# Fitting a minibinder to a bacterial STAS domain

The surface this binder covers, on a bacterial STAS domain-containing protein, is mostly helical. Leucines, a methionine and a phenylalanine offer nonpolar places to rest against, while a few small residues let a partner approach the backbone. Arginines make one part of the site positive, and glutamates make another negative.

The target sequence: MSTRPMEKSLAAPERLDLESRTAFRRAAGEVLDLLAEGAGRLVIDLSGTRSVDSAGLGALMLIQRKAAERRQTVCLRGANEELRFLLVLTKLDDLFELETGVS

The starting minibinder, 69 residues long: SDEEREFRRILREYRRVLDEKRREAERRGNERGLRAVALLAAPLDFYSGGDRDILLLMRRVIAIAEAEQ

Folding the sequences together gives this model.
């Protein structure tokens, strides 16, 4: 049994929306599959993401659901002000670790 | 058809909740709130009952609104 990584980072697209959500969700799911169950941490790097709509938020929720089933943690790093407002409005900030730079 | 009927029911309620939030944001001059509602409303016409991601989001937003009442 090989040693599984404890943390991996994945860059989110510039626009996380209907066009990009499926590929992003698939990529995140593959990272979660590689991470250690019960301890693994996925960092979604949103520093290059300019917009997230309902499709993107839904994808983030499914990613978190898969992580929770595997007892893994998802961190959102570098979310812009607009996305942070959306996360609070939908209470999704309760489901993710949020990082606004060095934390 | 049961799955699609339930999806349409949830979508109608989600739109009602967003309309209420939009009106509140308009009354308060909350421009960020208006943009947030617009992002939450798009692109709903392209979803169907098999799209689990949007169903999760819609149900969450509806539940939040119900708790606020």
């Amino acid at each position: 049994m090989s040693t599984r990584p404890m943390e991996k980072s994945l860059a989110a697209p510039e626009r996380l929306d209907l066009e990009s959500r499926t590929a992003f969700r698939r990529a995140a799911g593959e990272v979660l599959d590689l991470l250690a169950e019960g301890a693994g941490r996925l960092v979604i790097d949103l520093s290059g993401t300019r917009s997230v709509d309902s499709a993107g938020l839904g994808a983030l929720m499914l990613i978190q659901r898969k992580a929770a089933e595997r007892r893994q943690t998802v961190c959102l790093r570098g979310a812009n002000e607009e996305l942070r407002f959306l996360l609070v409005l939908t209470k999704l900030d309760d489901l993710f670790e949020l990082e606004t730079g060095v934390s | 058809s049961d799955e699609e009927r339930e999806f349409r029911r949830i979508l109608r309620e989600y739109r009602r909740v967003l309309d209420e939030k939009r009106r509140e944001a308009e009354r308060r001059g909350n421009e960020r709130g208006l943009r947030a509602v617009a992002l939450l409303a798009a692109p709903l016409d392209f979803y169907s009952g098999g799209d689990r991601d949007i169903l999760l989001l819609m149900r969450r937003v509806i539940a939040i609104a119900e708790a606020e009442q």

The binder meets this surface with its second helix, its third helix and the loop between them. Every structure and outcome here is computed, and none has been confirmed by experiment. Each step makes one or more replacements in the working design, meaning the best one so far, and is compared with it.

## 1. What happens with Ile64→Val?

Predicted binding is about the same, so the working design keeps isoleucine. On the binder's third helix, Ile64 rests against target Thr90 and Lys91. Valine, one carbon smaller, reaches only Lys91, which suggests that the Thr90 contact here is dispensable.

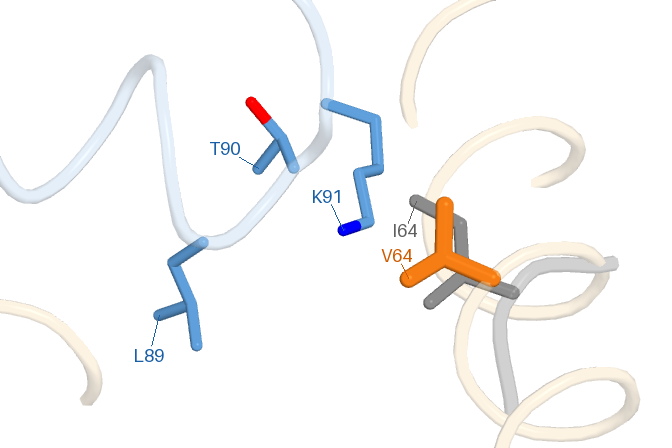
Ile64→Val, with the old side chain in gray, the new one in orange, and target Leu89, Thr90 and Lys91 in blue. In every panel, a dashed line is a polar contact in that particular model; the text counts only contacts that most of the models share.

## 2. How does Asp53→Lys fare?

The result is a large predicted loss. Binder Asp53, on the third helix, forms salt bridges with target Arg21 and Arg25 and touches Gly58 and Leu62. The lysine variant cannot be placed reliably on the target. A likely cause is repulsion between its positive charge and those arginines.

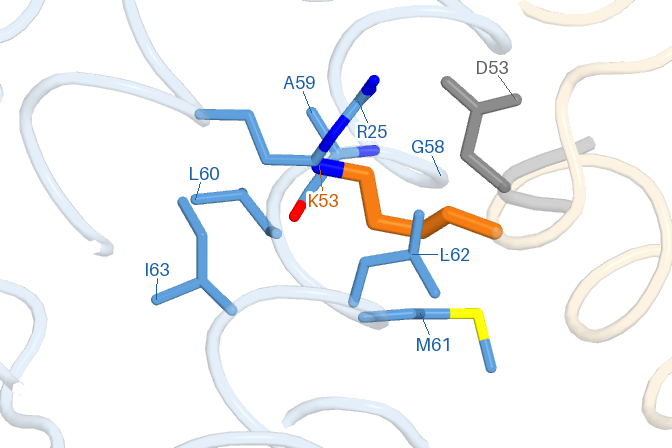
Asp53→Lys, overlaid on the earlier design's pose, near target Arg25, Gly58 and Leu62.

## 3. What does Pro43→Thr do?

This replacement is expected to hurt badly. Pro43 lies in the binder's loop against target Leu18, and with threonine no dependable binding arrangement emerges. Proline restricts the backbone, so it may hold the loop in shape as well as supplying a nonpolar contact.

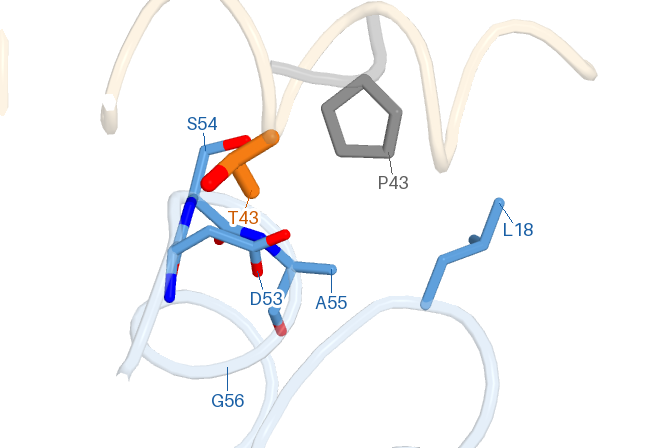
Pro43→Thr, overlaid on the earlier design's pose, beside target Leu18, Ser54 and Ala55.

## 4. Where does Arg32→Gln lead?

The variant is predicted to bind better and becomes the working design. On the binder's second helix, Arg32 leans on target Phe85 and forms a salt bridge with Glu81. The shorter, neutral glutamine keeps only the Phe85 contact. That salt bridge appears unnecessary, though the contacts do not explain the gain.

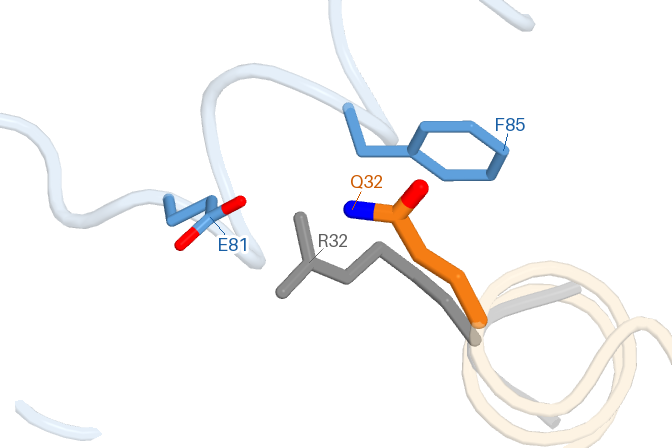
Arg32→Gln next to target Glu81 and Phe85.

## 5. What comes of Asp51→Leu with Arg60→Gln?

The pair underperforms severely in silico. Asp51 in the binder's loop pairs with target Arg21. Binder Arg60, on the third helix, lies against target Met61 and Leu92 and hydrogen-bonds to the backbone of Thr90 and Lys91. With both charges removed, the binder's placement becomes uncertain, and either replacement could be responsible.

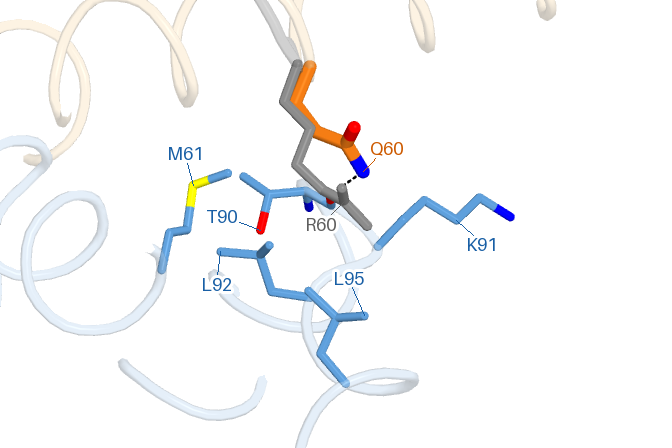
Arg60→Gln among target Met61, Thr90, Lys91 and Leu92.

## 6. How do Ala36→Ser and Ile54→Leu work together?

They are expected to hurt, and neither is kept. On the binder's second helix, serine touches target Phe85 as alanine does, but brings a polar hydroxyl to a nonpolar ring. On the third helix, Leu54 only grazes target Ser54, where isoleucine sits closely. Polarity, shape or both may account for the loss.

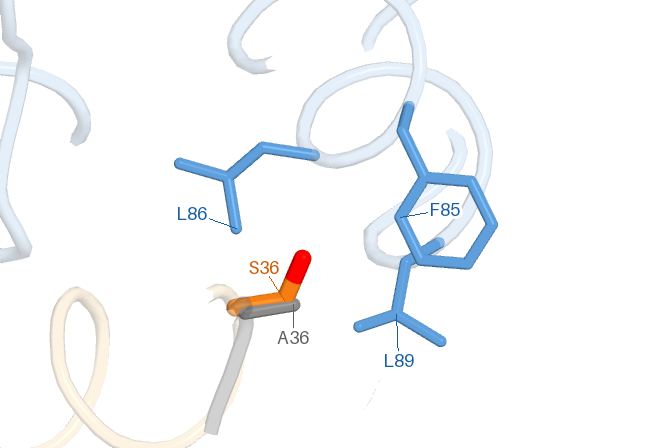
Ala36→Ser facing target Phe85, Leu86 and Leu89.

## 7. What about Leu39→Phe with Arg52→Tyr?

This variant is predicted to bind far worse. Binder Leu39, on the second helix, contacts target Glu82 and Leu86 and shares a backbone hydrogen bond with Ser54. Phenylalanine spreads toward target Val52 and Leu57 and loses that bond. The salt bridge from binder Arg35 to target Glu82 also disappears, as does binder Leu40's contact with target Leu86.

On the third helix, Tyr52 touches target Leu62 and hydrogen-bonds to Arg65, which looks harmless. Crowding by the phenylalanine is therefore plausible, but unproven.

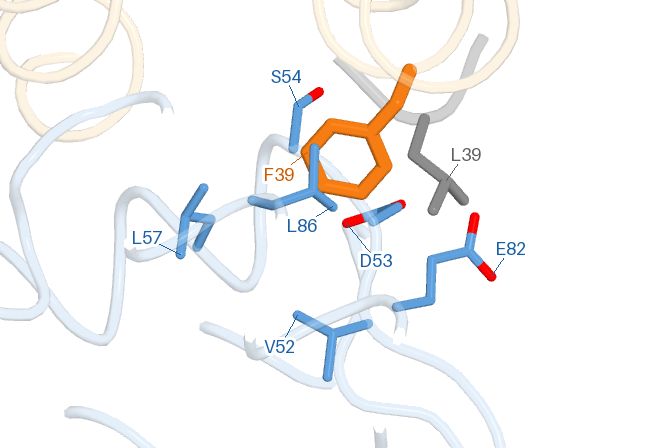
Leu39→Phe amid target Val52, Ser54, Leu57, Glu82 and Leu86.

## 8. Do Leu39→Ile and Ile64→Val make a difference?

They leave predicted binding essentially level and are not adopted. Binder Ile39 keeps the contacts with target Glu82 and Leu86 and adds target Asp53, though the backbone bond to Ser54 is absent. Binder Val64 again lets go of target Thr90, which binder Leu40 and Val61 now touch. These small shifts may offset one another.

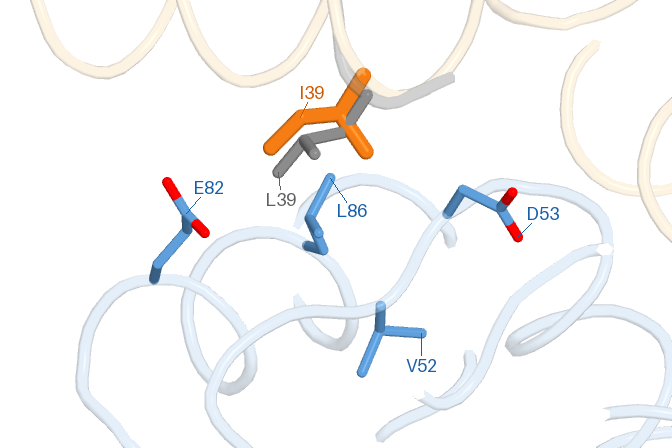
Leu39→Ile with target Val52, Asp53, Glu82 and Leu86.

## 9. What follows from Asp51→Glu with Arg52→Tyr?

The outcome is roughly a tie in silico, so the working design stands. Binder Glu51 only brushes target Arg21, giving up aspartate's salt bridge. Binder Tyr52 removes a positive charge from beside target Arg65 but finds no consistent partner. Lost attraction and relieved repulsion could be cancelling out.

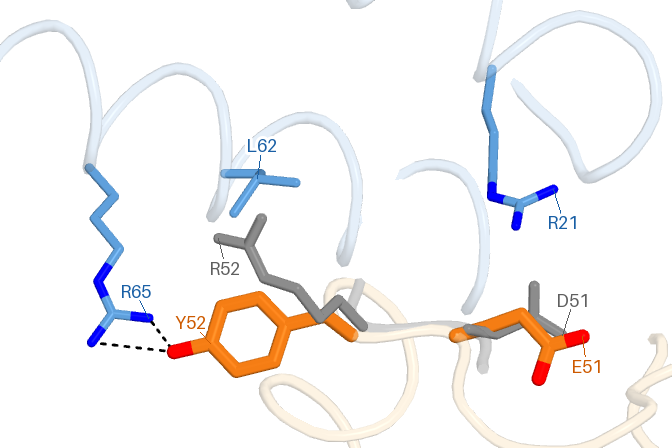
Arg52→Tyr and Asp51→Glu near target Arg21, Leu62 and Arg65.

## 10. How does Leu57→Phe turn out?

It brings a predicted loss. From the third helix, binder Leu57 nestles against the target's Ser54, Leu57 and Met61. Phenylalanine retains these neighbors and also reaches target Gly58, Thr90 and Leu92. Touching more of the target need not mean fitting it better, and the rigid ring may be too bulky here.

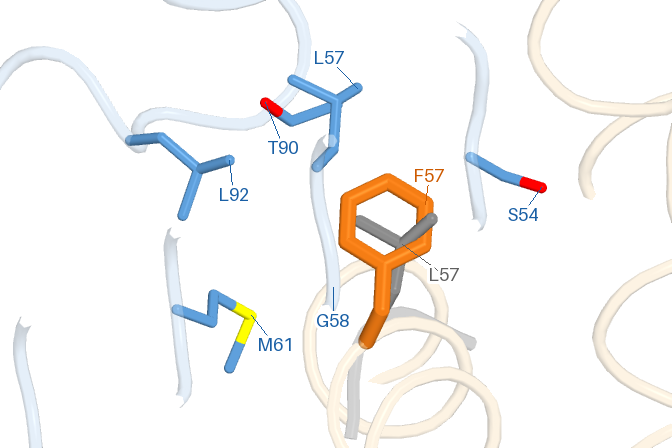
Binder Leu57→Phe against target Ser54, Leu57, Gly58, Met61, Thr90 and Leu92.

## 11. What is the effect of Tyr47→Phe?

No clear change in binding is predicted, and tyrosine stays. In the binder's loop, Tyr47 covers target Leu18 and Ala55 and hydrogen-bonds to Ser54 and the Ala55 backbone. Phenylalanine lacks the hydroxyl for those bonds, but preserves the packing and also touches target Arg21. The ring seems to be the more useful part.

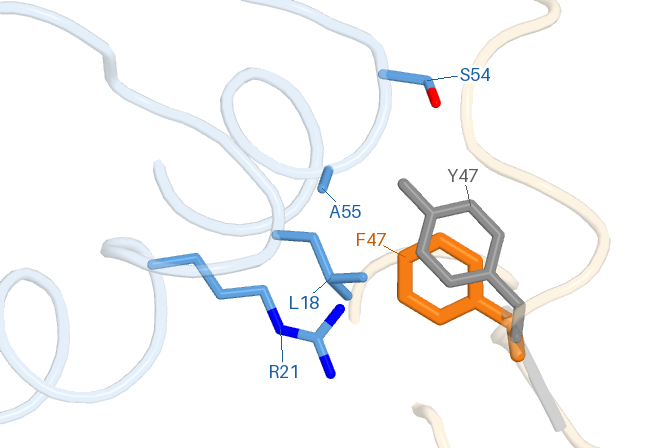
Tyr47→Phe beside target Leu18, Arg21, Ser54 and Ala55.

## 12. How does the design respond to Arg60→Glu?

It is predicted to bind much worse. Binder Glu60 still touches target Met61 and Leu92, but the hydrogen bonds to the backbone of Thr90 and Lys91 are gone. Arginine can donate such bonds to carbonyl oxygens and charged glutamate cannot, which probably contributes. Contacts shift elsewhere too: binder Phe46 leaves target Leu18, while binder Lys21 reaches target Leu89.

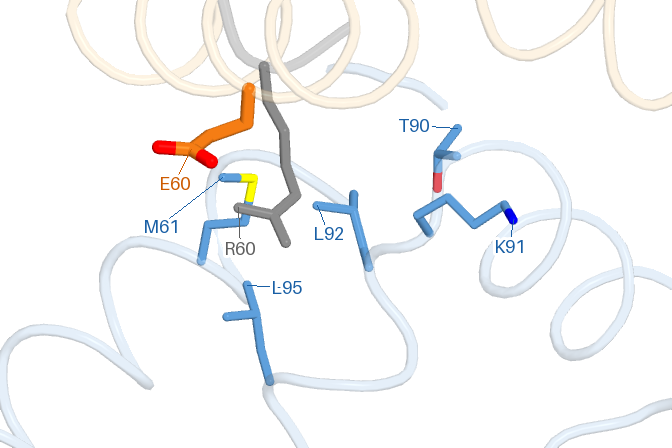
Arg60→Glu with target Met61, Thr90, Lys91 and Leu92.

## 13. What do Arg35→Met and Arg52→His bring?

Together they bring a steep predicted loss. On the binder's second helix, methionine stays against target Glu82 but cannot reproduce Arg35's salt bridge. Binder His52 makes only glancing contact with target Leu62. Since Arg52 is replaced without net cost in step 9, the missing bridge is a reasonable suspect, although histidine may contribute.

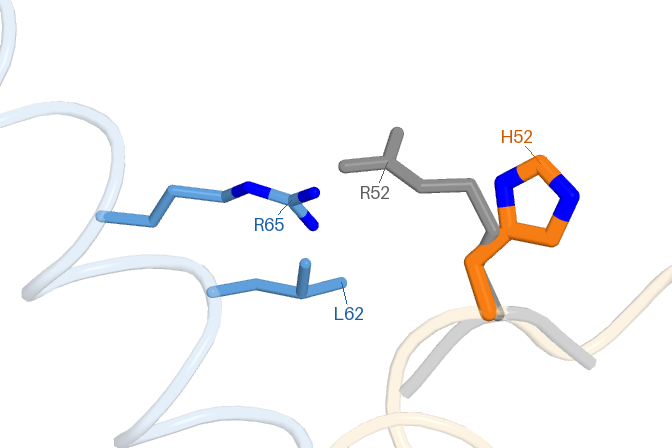
Arg52→His near target Leu62 and Arg65.

## 14. How does Leu40→Met fare alongside Arg60→Val?

The combination is expected to hurt greatly. Binder Leu40, on the second helix, normally meets target Leu86, but this variant yields no trustworthy complex to inspect. Valine cannot make Arg60's side-chain hydrogen bonds, so the result is consistent with step 12. The share due to the more flexible methionine is unknown.

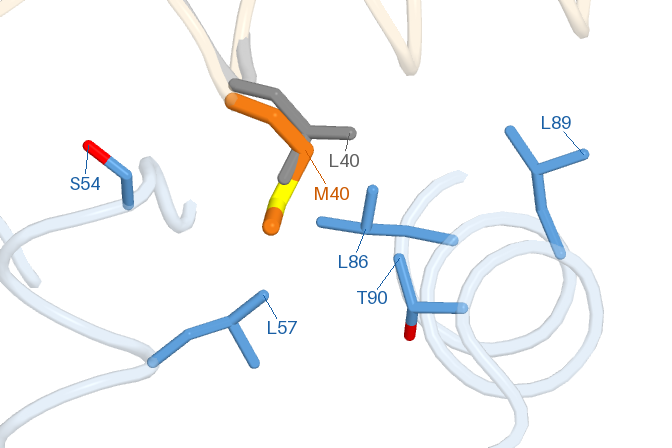
Leu40→Met near target Leu57, Leu86, Leu89 and Thr90.

## 15. What happens with Arg35→Pro and Leu40→Val?

The variant underperforms by a wide margin in silico, and its position on the target is unresolved. Proline removes the charge that pairs with target Glu82 and may distort the binder's second helix. Valine shortens the side chain facing target Leu86 and suits helices less well than leucine. These possible costs cannot be separated here.

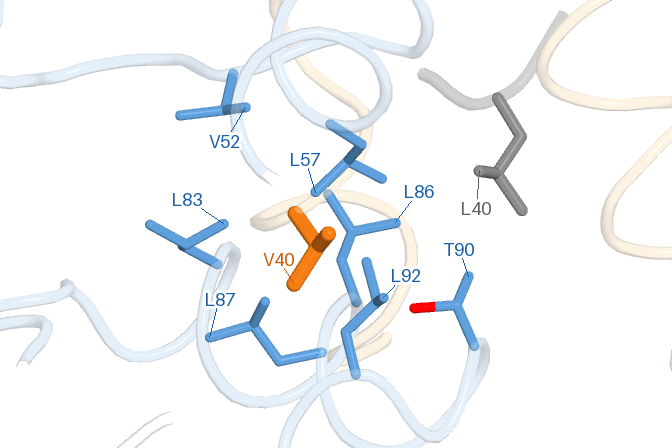
Leu40→Val, overlaid on the earlier design's pose, near target Leu57, Leu86 and Thr90.

## 16. Where do Ala36→Gly and Leu57→Phe take the design?

They take it to a large predicted loss. Without alanine's methyl group, binder Gly36 scarcely reaches target Phe85, while binder Phe57 again extends to target Gly58 and Thr90. Binder Leu39 and Tyr47 lose hydrogen bonds to the target's backbone. The drop exceeds that for Phe57 alone, suggesting that glycine adds a cost, perhaps by loosening its helix.

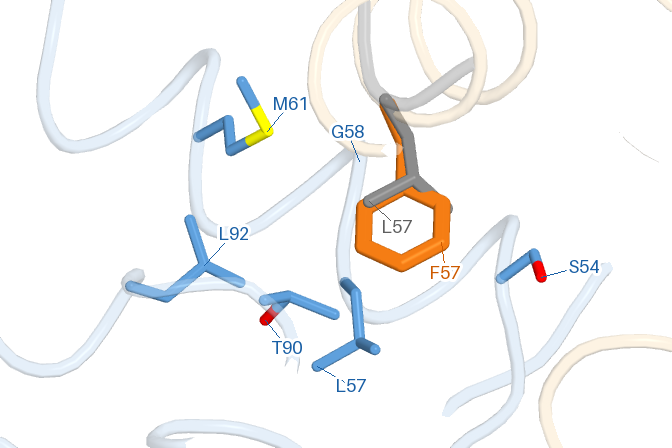
Binder Leu57→Phe beside target Ser54, Gly58, Met61 and Thr90.

## 17. What results from Gln32→Trp with Phe46→Gly?

The pair is predicted to bind worse and is set aside. Binder Trp32 extends glutamine's contact with target Phe85 to Glu81 and Glu82. In the loop, Gly46 hardly meets target Leu18, which Phe46 covers. Uncovering that leucine could be costly, as could placing a large ring against charged glutamates.

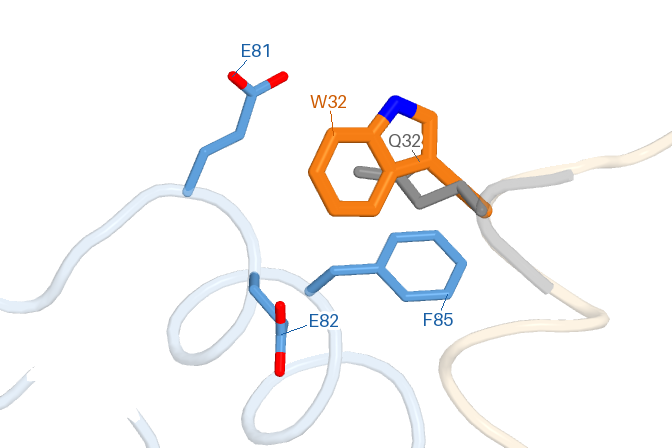
Gln32→Trp against target Glu81, Glu82 and Phe85.

## 18. How do Arg52→Glu and Asp53→Gln play out?

This variant outperforms the working design in silico, and both replacements are carried forward. Binder Glu52 forms a salt bridge with target Arg65, where arginine puts like charges together. Binder Gln53 gives up aspartate's salt bridges, yet lies against target Arg21, Arg25, Gly58 and Leu62 and hydrogen-bonds to Arg25. Binder Ala42 also gains a backbone-to-backbone bond with target Ser54.

Turning repulsion into attraction is an appealing explanation, but neither replacement is tested alone.

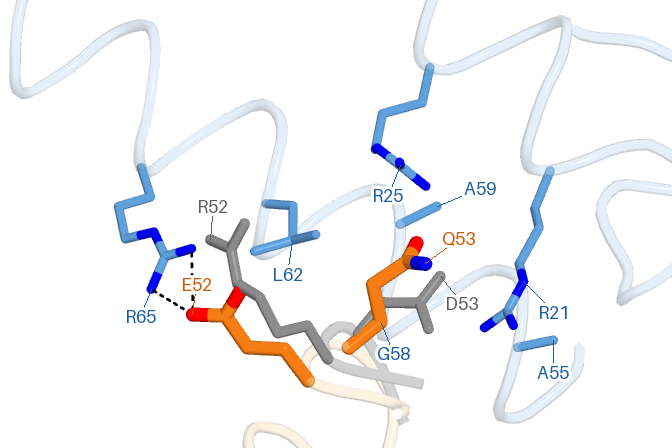
Asp53→Gln and Arg52→Glu facing target Arg21, Arg25, Leu62 and Arg65.

## 19. What does Leu57→Phe do in this setting?

It is expected to hurt severely, so leucine stays. The ring again adds contacts with target Gly58 and Thr90. Meanwhile, binder Glu52 loses its bridge to target Arg65, binder Ala42 its backbone-to-backbone bond with target Ser54, and binder Leu39 its contact with target Asp53. The extra bulk may be nudging the wider interface out of alignment.

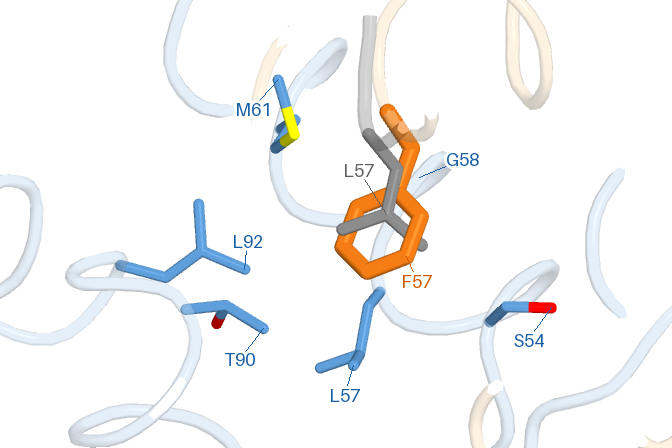
Binder Leu57→Phe among target Ser54, Leu57, Gly58, Met61 and Thr90.

## The resulting design

The best design overall comes from step 18 and carries Arg32→Gln, Arg52→Glu and Asp53→Gln. It is predicted to bind better than the start, and its interface is modelled with confidence.

Its sequence: SDEEREFRRILREYRRVLDEKRREAERRGNEQGLRAVALLAAPLDFYSGGDEQILLLMRRVIAIAEAEQ

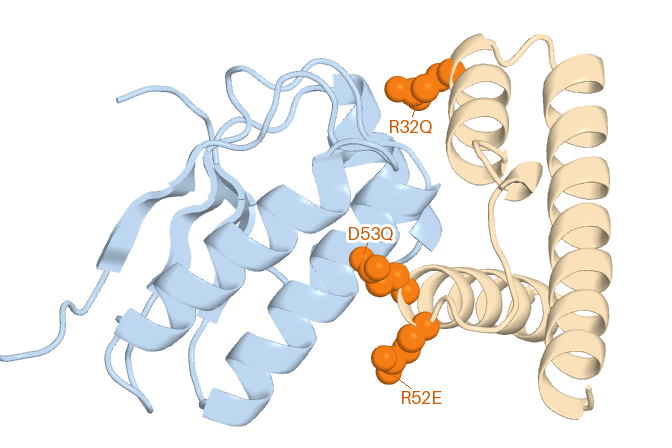
The whole final complex, with the target in pale blue, the binder in pale orange and the side chains that differ from the start as orange spheres.

## What this target wants from a binder

On the nonpolar surface, the predictions favor moderately sized side chains. The clearest case is leucine at binder position 57, against target Met61, where phenylalanine fares worse every time. Paired replacements give more tentative support to alanine at 36, leucine or isoleucine at 39 and leucine at 40, facing target Phe85 and Leu86. In the binder's loop over target Leu18, they favor proline at 43, accept either tyrosine or phenylalanine at 47, and probably prefer a ring at 46.

Among the binder's polar positions, the predictions favor arginine at 60 to bond with the target's backbone, and probably at 35 to pair with target Glu82. Glutamine is preferred to arginine at 32. Opposite the target's arginines, the best modelled combination is acidic or neutral: Asp51, Glu52 and Gln53.

The predictions argue against a positive charge at binder position 53, a negative one at 60, and aromatic bulk at 57 and possibly 39. With less certainty, they also discourage proline or glycine where the second helix meets the target. Overall, they favor side chains that match the local space and charge over those that simply touch more of the surface.